An arginine on a helix sits at the center of this site, in a regulatory protein from Gammaproteobacteria. With more arginines and lysines nearby, it gives the antibody Fv designed against it a strongly basic surface to work with.

The target sequence is MTLSNLLDLVGVPKVASLCGISQRAVYKWRKSNSLPRTEYTDETNYSVVLSEALNGEYSADFIKEIGKPIKN

The starting Fv is VH: QVQLVQSGAEVKKPGASVKVSCKASGYTFTNYYMHWVRQAPGQGLEWMGTIDPKSDMPNYAQKFQGRVSMTRDTSTSTVYMELSSLRYEDTAVYYCARDLGSLYGSDPYDIVLAIGYWGQGTLVTVSS VL: QSVLTQPASVSGSPGQSITISCTGTSSDVGDLDFVSWYQQHPGKAPKLMIYEVSKRPSGVSSRFSGSKSGNTASLTISGLQAEDEADYYCFSSTDYDEDVFGGGTKLTVL

Structure prediction before any mutation:
């Protein structure tokens, strides 16, 4: 399971609505296969929102792990 | 060919509002995000926000939150940017600019996150 | 909150190569993967030169190239010509679903 696949399971328009961000931002996460830095500083709770959208099939901790940026 | 044609120059007094229009042609209007970008005389480019013409959902730079409104009319393929409570420092050329790639195309690998096409610019002058 | 830092000016002679840098000030994750570069001649609208760090749109000379290392993106212009004299801006996203331009770099061809 990748973050990109998980975002497709929820649906990009629904992710945008639930997370309060633009669809353009969701496509950015999908393309980079990562969540933004704010998720890892606990400024945002997108992983919790995504877990709830999937009825808890994937835990917030699991989503946060697969969404972790792999840069440099 | 993609064309973005903006409304003409405007002169406004401090405290007024201005509404700039940008008429799009040569593509499927609702498939591409539209940016608004301004440039004060002798200064750099400043991103103001986007409008999603399919959903009518805007996204504003924090600096302009509360003063800017971005809307569209799909029947005329036109986007609008309205800036209120104008100050002298709002004197600038205002550009509409379309994303290079579509977010609503049939191939998700065609998504390109860059500004590709620019209008001619609209000078807004704020003076007493 | 992210700021993209560019040198205020650079210069070069015809035929030389020059590089313009664009550095994120907060070491933002992911922002520099979607870097675009814009050229602006006086009185004209900007023109897209490079997108997604290193890709050239159709019609842009292969003399223009882009790269990234760490938190710095770079635009390189080889075979410098008089018409390359312009302002150059980098553009990227931030962690807060905002986009941002760098402060701009004036390129002078001597």
């Amino acid at each position: 399971m990748t973050l990109s696949n998980l975002l497709d399971l929820v649906g990009v328009p629904k992710v945008a609505s639930l997370c309060g961000i633009s669809q353009r931002a969701v496509y950015k996460w999908r393309k980079s296969n990562s969540l933004p830095r704010t998720e890892y500083t606990d400024e945002t709770n997108y992983s919790v929102v995504l877990s709830e959208a999937l009825n808890g099939e994937y835990s917030a901790d699991f989503i946060k792990e697969i969404g972790k940026p792999i840069k440099n | 060919q993609v064309q973005l044609v903006q409304s003409g120059a405007e002169v406004k007094k401090p405290g007024a509002s201005v509404k700039v229009s940008c008429k799009a042609s040569g593509y499927t209007f609702t498939n591409y995000y539209m940016h608004w970008v301004r440039q004060a005389p002798g200064q750099g480019l400043e991103w103001m926000g986007t409008i999603d013409p399919k959903s009518d959902m805007p996204n504003y730079a924090q600096k302009f939150q509360g003063r800017v409104s971005m809307t569209r009319d799909t029947s005329t393929s036109t986007v609008y940017m309205e800036l209120s409570s104008l100050r002298y420092e709002d004197t600038a050329v205002y550009y509409c600019a379309r994303d290079l790639g579509s977010l609503y195309g049939s191939d998700p690998y065609d998504i390109v996150l860059a500004i590709g096409y620019w209008g001619q610019g609209t000078l807004v002058t704020v003076s007493s | 909150q992210s700021v993209l830092t560019q040198p205020a000016s650079v210069s070069g002679s015809p035929g030389q190569s020059i590089t313009i840098s664009c550095t994120g000030t907060s070491s933002d994750v992911g922002d520099l993967d979607f870097v675009s570069w814009y050229q602006q001649h006086p009185g004209k609208a900007p023109k897209l030169m490079i997108y997604e760090v290193s890709k050239r749109p159709s019609g842009v000379s292969s003399r223009f190239s882009g790269s990234k290392s760490g938190n710095t993106a770079s635009l390189t212009i080889s075979g410098l010509q008089a018409e390359d004299e312009a302002d150059y801006y980098c553009f990227s996203s931030t962690d807060y679903d905002e986009d941002v331009f760098g402060g701009g770099t004036k390129l002078t061809v001597l």

That arginine is R24. Numbering runs sequentially along each chain, with no antibody scheme applied. Antibody residues carry a VH or VL label, and unlabeled ones belong to the target. All structures and binding effects here are computed and have yet to be confirmed by experiment.

At the start, VH CDR3 lies along Q23, R24, Y27, K28, R30 and K31, mostly through nonpolar side chains. VL supplies several acids and reaches out to S22, R37 and E43. Each variant is compared with the incumbent, the best design up to that point.

## Tryptophan and glutamate in VL CDR3

VL D95W+Y96E is expected to reduce affinity. VL D95 forms a salt bridge with R37, while VL Y96 hydrogen-bonds to R37 and E43 and rests against T38. The tryptophan finds new neighbors in W29, S34, L35 and P36, but the glutamate makes no lasting contact. The added packing apparently cannot repay the loss of the polar network around R37.

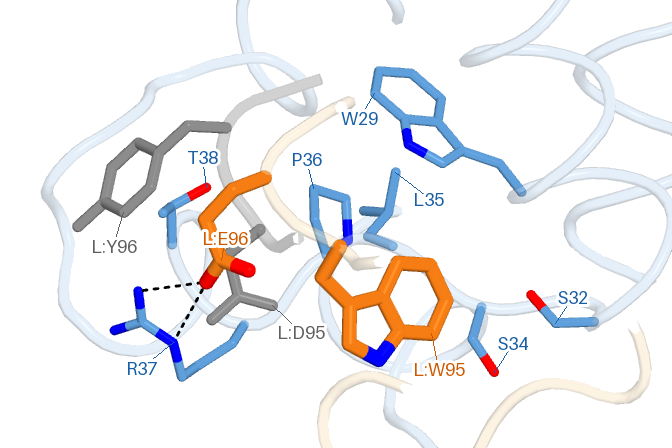
VL D95W+Y96E near W29, P36, R37 and T38, with old side chains in gray, new ones in orange and target residues in blue. The close-ups each come from a single predicted structure, whose polar contacts are dashed; a bond that most other predictions lack is treated as absent in the text.

## Histidine and proline in VH

With VH Y33H+I111P, predicted affinity is much lower. The histidine, in CDR1, still lies against R24. The proline, in CDR3, keeps the isoleucine's contact with Y27 and its backbone hydrogen bond to K31, and neighboring VH D110 even gains a salt bridge to K31. These contacts do not explain the drop.

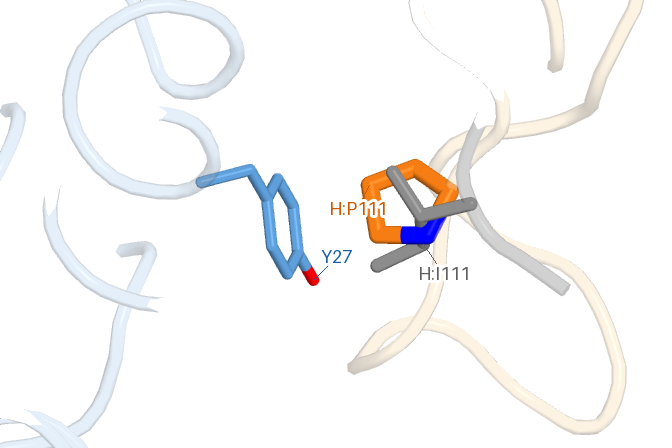
VH I111P beside Y27.

## Phenylalanine and asparagine in the CDR3 loops

VH L103F+VL Y96N leaves predicted affinity about the same. The phenylalanine adds Q23 to the leucine's contacts with R24 and Y27, but loses a backbone hydrogen bond to Y27. The asparagine trades the tyrosine's partners for a backbone hydrogen bond to K28, and VL D95 lets go of R37. Gains and losses may cancel, or the R37 network may be dispensable.

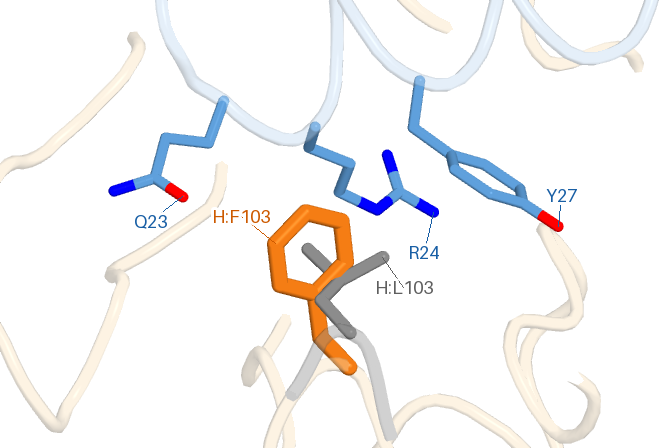
VH L103F with Q23, R24 and Y27.

## Two VL aspartates

VL D33E+D97G is predicted to bind far more weakly. In CDR1, VL 33 gives up a salt bridge with K71 and only grazes S32. In CDR3, VL D97 hydrogen-bonds to both the side chain and backbone of S22, whereas glycine merely brushes A25. The VL D95 bridge to R37 also disappears. Losing the S22 anchor is a plausible cause, since glycine has no side chain to accept those bonds.

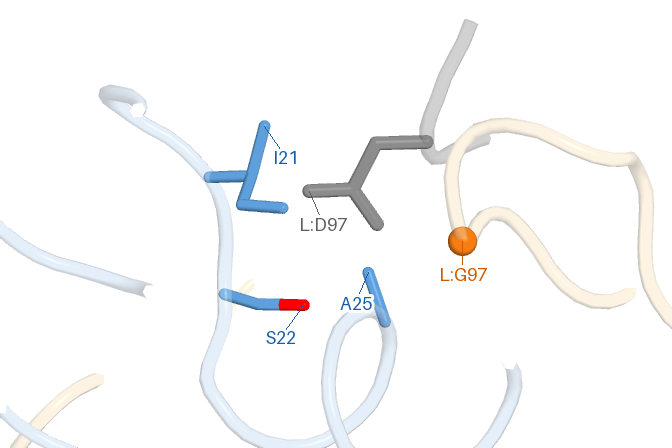
VL D97G near I21, S22 and A25.

## Changing charges on both chains

VH L103D+VL E52K is predicted to impair binding severely. The variant cannot be placed reliably on the target, so its contacts are unknown. In the incumbent, VH L103 lies against R24 and Y27, and VL E52, in CDR2, pairs with K31. A charge in a nonpolar spot could be costly, as could a lysine facing another lysine.

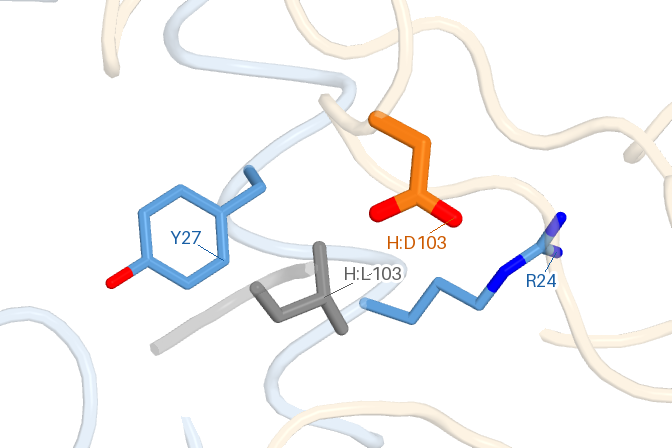
VH L103D beside R24 and Y27, with the variant laid onto the incumbent's pose.

## Two tyrosines and a serine

Predicted affinity is far lower for VH Y33V+Y104E+VL S93R. Again, no dependable pose emerges. The replacements remove the rings that meet R24 and Q23, and put an arginine where VL S93 hydrogen-bonds to K28. Lost packing and repulsion between positive charges are both reasonable suspects.

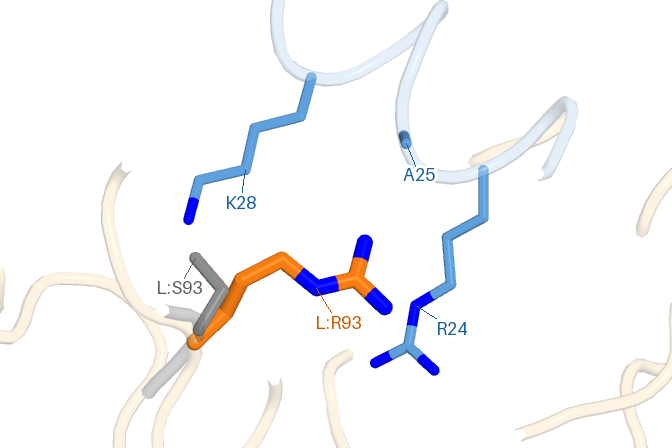
VL S93R near R24, A25 and K28.

## Both ends of VH CDR3

VH D99S+L113F is expected to have little effect on affinity. The serine loses the aspartate's salt bridge with R24 and finds no regular partner. The phenylalanine extends the leucine's reach from R24 and K28 to Y27 and K31, while VL S93 gains a hydrogen bond to R24. Broader packing may be offsetting the missing bridge.

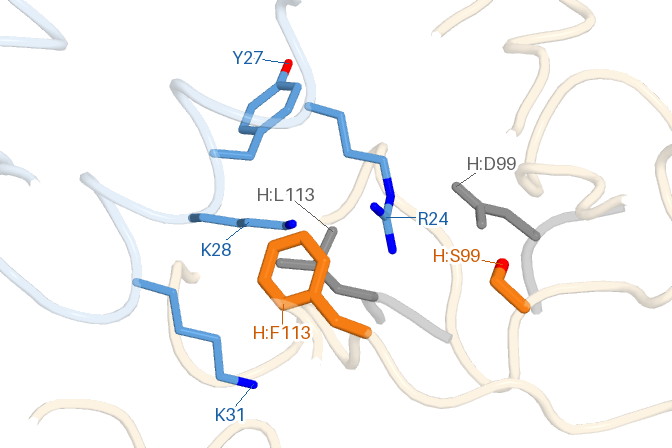
VH D99S+L113F with R24, Y27, K28 and K31.

## Removing hydroxyls from VL CDR3

VL S93L+Y96F is predicted to bind about as tightly as the incumbent. The leucine stays against K28, with a hydrogen bond through the backbone, and VL D95 gains a salt bridge to that lysine. The phenylalanine keeps T38 but has no hydroxyl for R37 and E43. As with VL Y96N, those hydrogen bonds look expendable in this company.

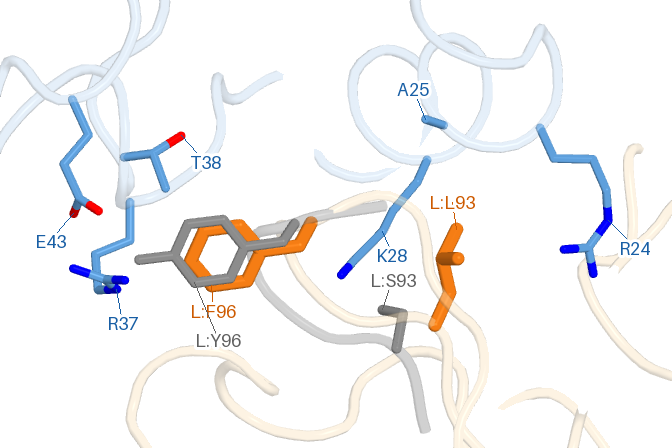
VL S93L+Y96F near K28, R37, T38 and E43.

## Lengthening two VL acids

VL D33E+D99E is expected to enhance affinity, and it becomes the incumbent. VL E33 settles against S32 in place of the K71 salt bridge, and VL E99, in CDR3, keeps the bridge to R24. An extra methylene may let either acid sit more comfortably, though the contacts show no clear gain. Since VL D33E appears here too, VL D97G is the likelier source of the earlier drop.

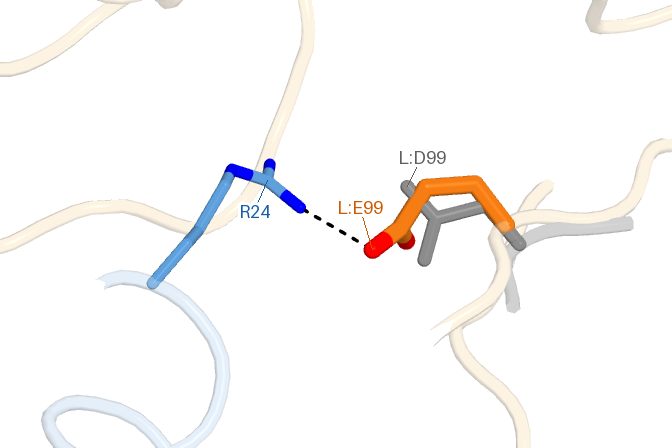
VL D99E beside R24.

## Acids at VH 111 and VL 93

Predicted affinity is essentially unchanged by VH I111E+VL S93D. The glutamate exchanges packing against Y27 for a salt bridge with R30, and the aspartate turns a hydrogen bond with K28 into a salt bridge. VL E99 also reaches K28. Charged groups must shed water to pair up, which may be why the new bridges bring no net benefit.

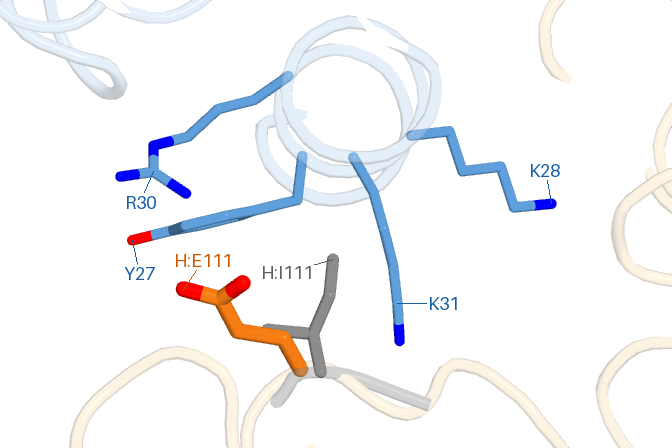
VH I111E among Y27, K28, R30 and K31.

## Moving the rings in VH CDR3

VH L103F+Y109S+L113F is predicted to improve binding and takes over as incumbent, with both VL glutamates retained. VH F103 spans Q23, R24 and Y27, and VH F113 meets R24, Y27, K28 and K31. VH S109 largely gives up the tyrosine's contact with R30, while VL E99 now bridges to K28 as well as R24.

Arginine and lysine have long aliphatic stems that suit an aromatic neighbor, so wider packing is a plausible explanation. No single replacement can claim the gain.

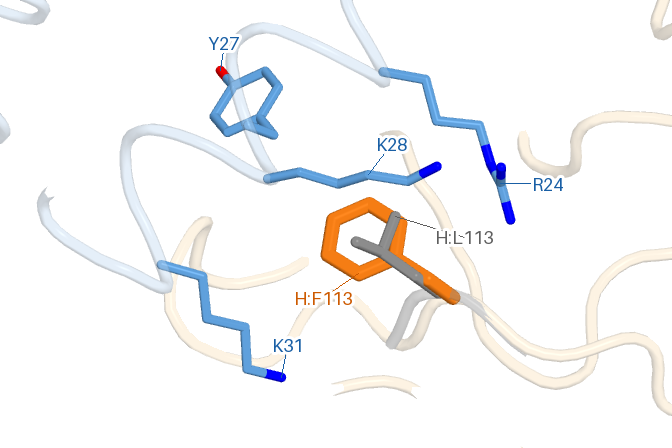
VH L113F with R24, Y27, K28 and K31.

## An acid at VH 33, a ring at VL 97

VH Y33E+VL D97W is expected to reduce affinity sharply. The glutamate stays against R24 and adds a salt bridge to it. The tryptophan touches I21, A25, W29 and P36 but loses the hydrogen bonds to S22. New contacts seem a poor substitute for the tyrosine ring, the aspartate's polar fit, or both.

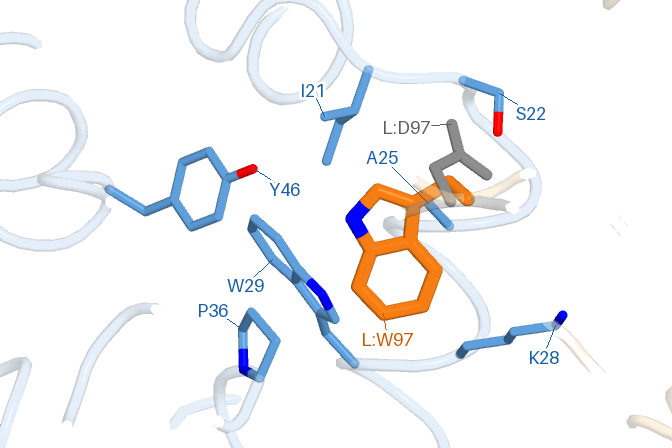
VL D97W near I21, S22, A25, W29 and P36.

## Asparagine and proline at the same positions

VH Y33N+VL D97P is predicted to bind much more weakly. The asparagine hardly reaches R24, and the proline retains A25 without bonding to S22. Glycine, tryptophan and proline at VL 97 all forfeit those bonds, which suggests that they matter, although each comes with a second replacement.

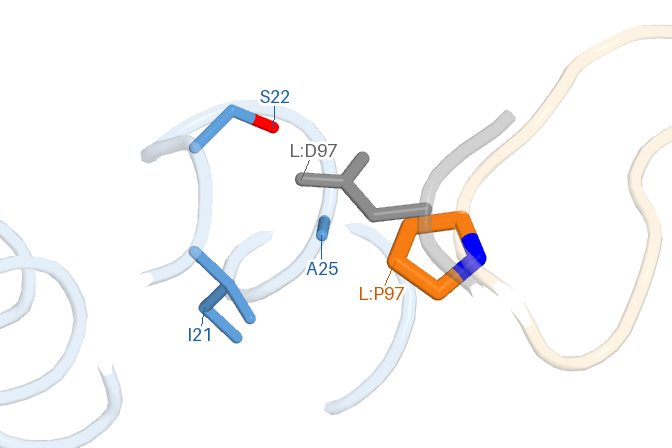
VL D97P beside I21, S22 and A25.

## Two leucines and an aspartate

For VH F103L+F113L+VL E99D, which restores three starting residues, predicted affinity is lower. VH L103 loses Q23 but regains its backbone hydrogen bond to Y27. VH L113 no longer reaches Y27 or K31, and VL D99 pairs with R24 alone. The shorter reach of these side chains probably accounts for the decline.

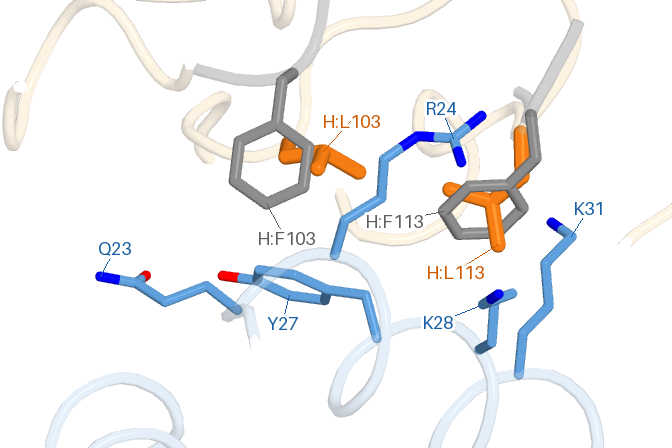
VH F103L+F113L with Q23, R24, Y27, K28 and K31.

## Leucine at VH 103, asparagine at VL 93

VH F103L+VL S93N makes no clear difference to predicted affinity. The leucine keeps R24 and Y27 while losing Q23, and the asparagine touches K28 without the serine's hydrogen bond. Leucine thus seems adequate at VH 103, which points to VH F113L or VL E99D as the cause of the previous decline.

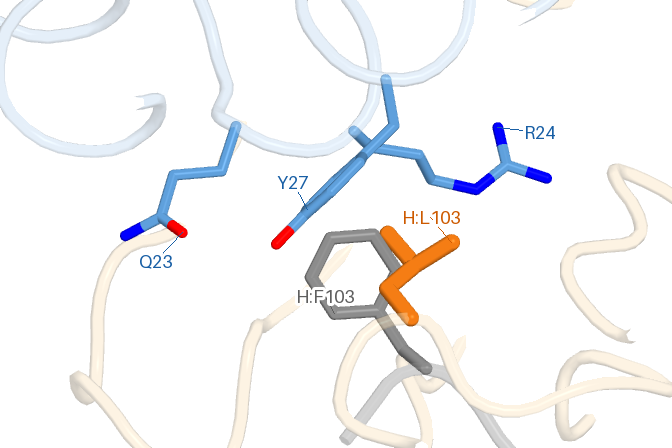
VH F103L beside Q23, R24 and Y27.

## Aspartate and glycine in the CDR3 loops

VH Y104D+VL E99G is predicted to impair binding greatly. The complex is too uncertain to show new contacts. In the incumbent, VH Y104 only skims Q23, whereas VL E99 bridges to R24 and K28, so losing the glutamate is a natural explanation. However, the earlier variant with an acid at VH 104 also lacks a reliable pose, so that replacement may contribute.

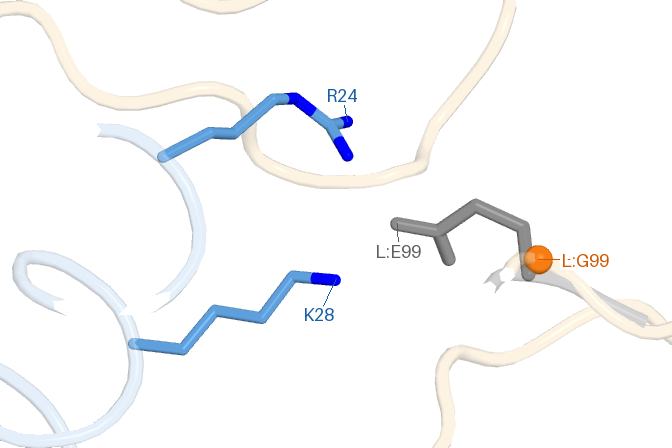
VL E99G near R24 and K28, with the variant laid onto the incumbent's pose.

## Leucine and tryptophan in VH CDR3

Predicted affinity is higher with VH F103L+I111W, and both replacements are kept. The leucine trades its predecessor's Q23 contact for the backbone hydrogen bond to Y27. The tryptophan preserves the isoleucine's contacts and also lies against R30 and K31, where a broad ring suits the long basic side chains. VH Y33 gains a hydrogen bond to the R24 backbone. Given the neutral result for the previous variant with VH F103L, the tryptophan is the likelier contributor, though it is never tested alone.

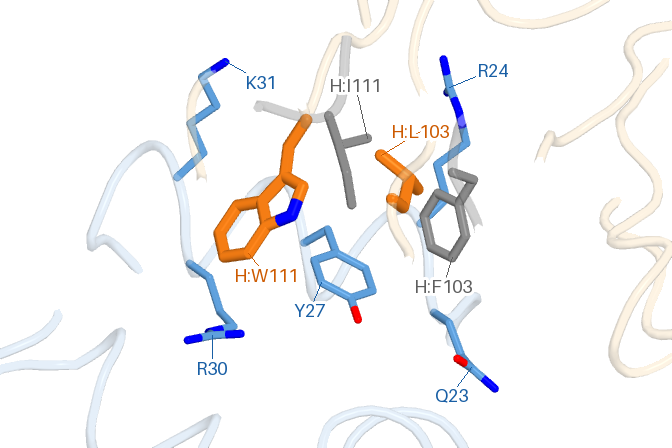
VH F103L+I111W with Q23, R24, Y27, R30 and K31.

## The resulting design

The best design overall carries VH Y109S+I111W+L113F and VL D33E+D99E. Its interface is modeled with confidence, and it is predicted to bind far more tightly than the starting Fv.

Its sequence is VH: QVQLVQSGAEVKKPGASVKVSCKASGYTFTNYYMHWVRQAPGQGLEWMGTIDPKSDMPNYAQKFQGRVSMTRDTSTSTVYMELSSLRYEDTAVYYCARDLGSLYGSDPSDWVFAIGYWGQGTLVTVSS VL: QSVLTQPASVSGSPGQSITISCTGTSSDVGDLEFVSWYQQHPGKAPKLMIYEVSKRPSGVSSRFSGSKSGNTASLTISGLQAEDEADYYCFSSTDYDEEVFGGGTKLTVL

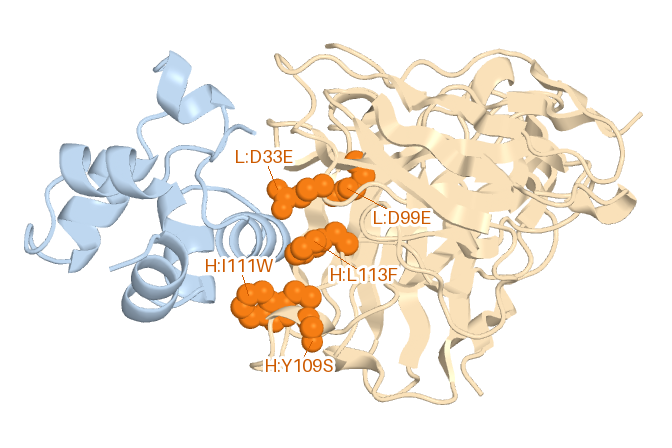
The whole final complex, with the target in pale blue, the Fv in pale orange and side chains that differ from the start as orange spheres.

## What this target wants

The predictions favor aromatic packing along the helix that carries R24, Y27, K28, R30 and K31. That means phenylalanine at VH 113, tryptophan at VH 111 and either leucine or phenylalanine at VH 103. Tyrosine is best kept at VH 33, since every variant replacing it is predicted to bind much more weakly.

They also favor well-placed acids: glutamate at VL 99 for R24 and K28, aspartate at VL 97 for S22 and glutamate at VL 52 for K31. VL 93 and VL 96 are more forgiving. Because replacements always come in groups, each of these preferences is an inference.

The changes to avoid are positive charges facing K28 or K31, acids at VH 33, 103 or 104, and bulky rings at VL 95 or 97 that sacrifice polar bonds. Even on this basic surface, extra salt bridges do not reliably raise predicted affinity.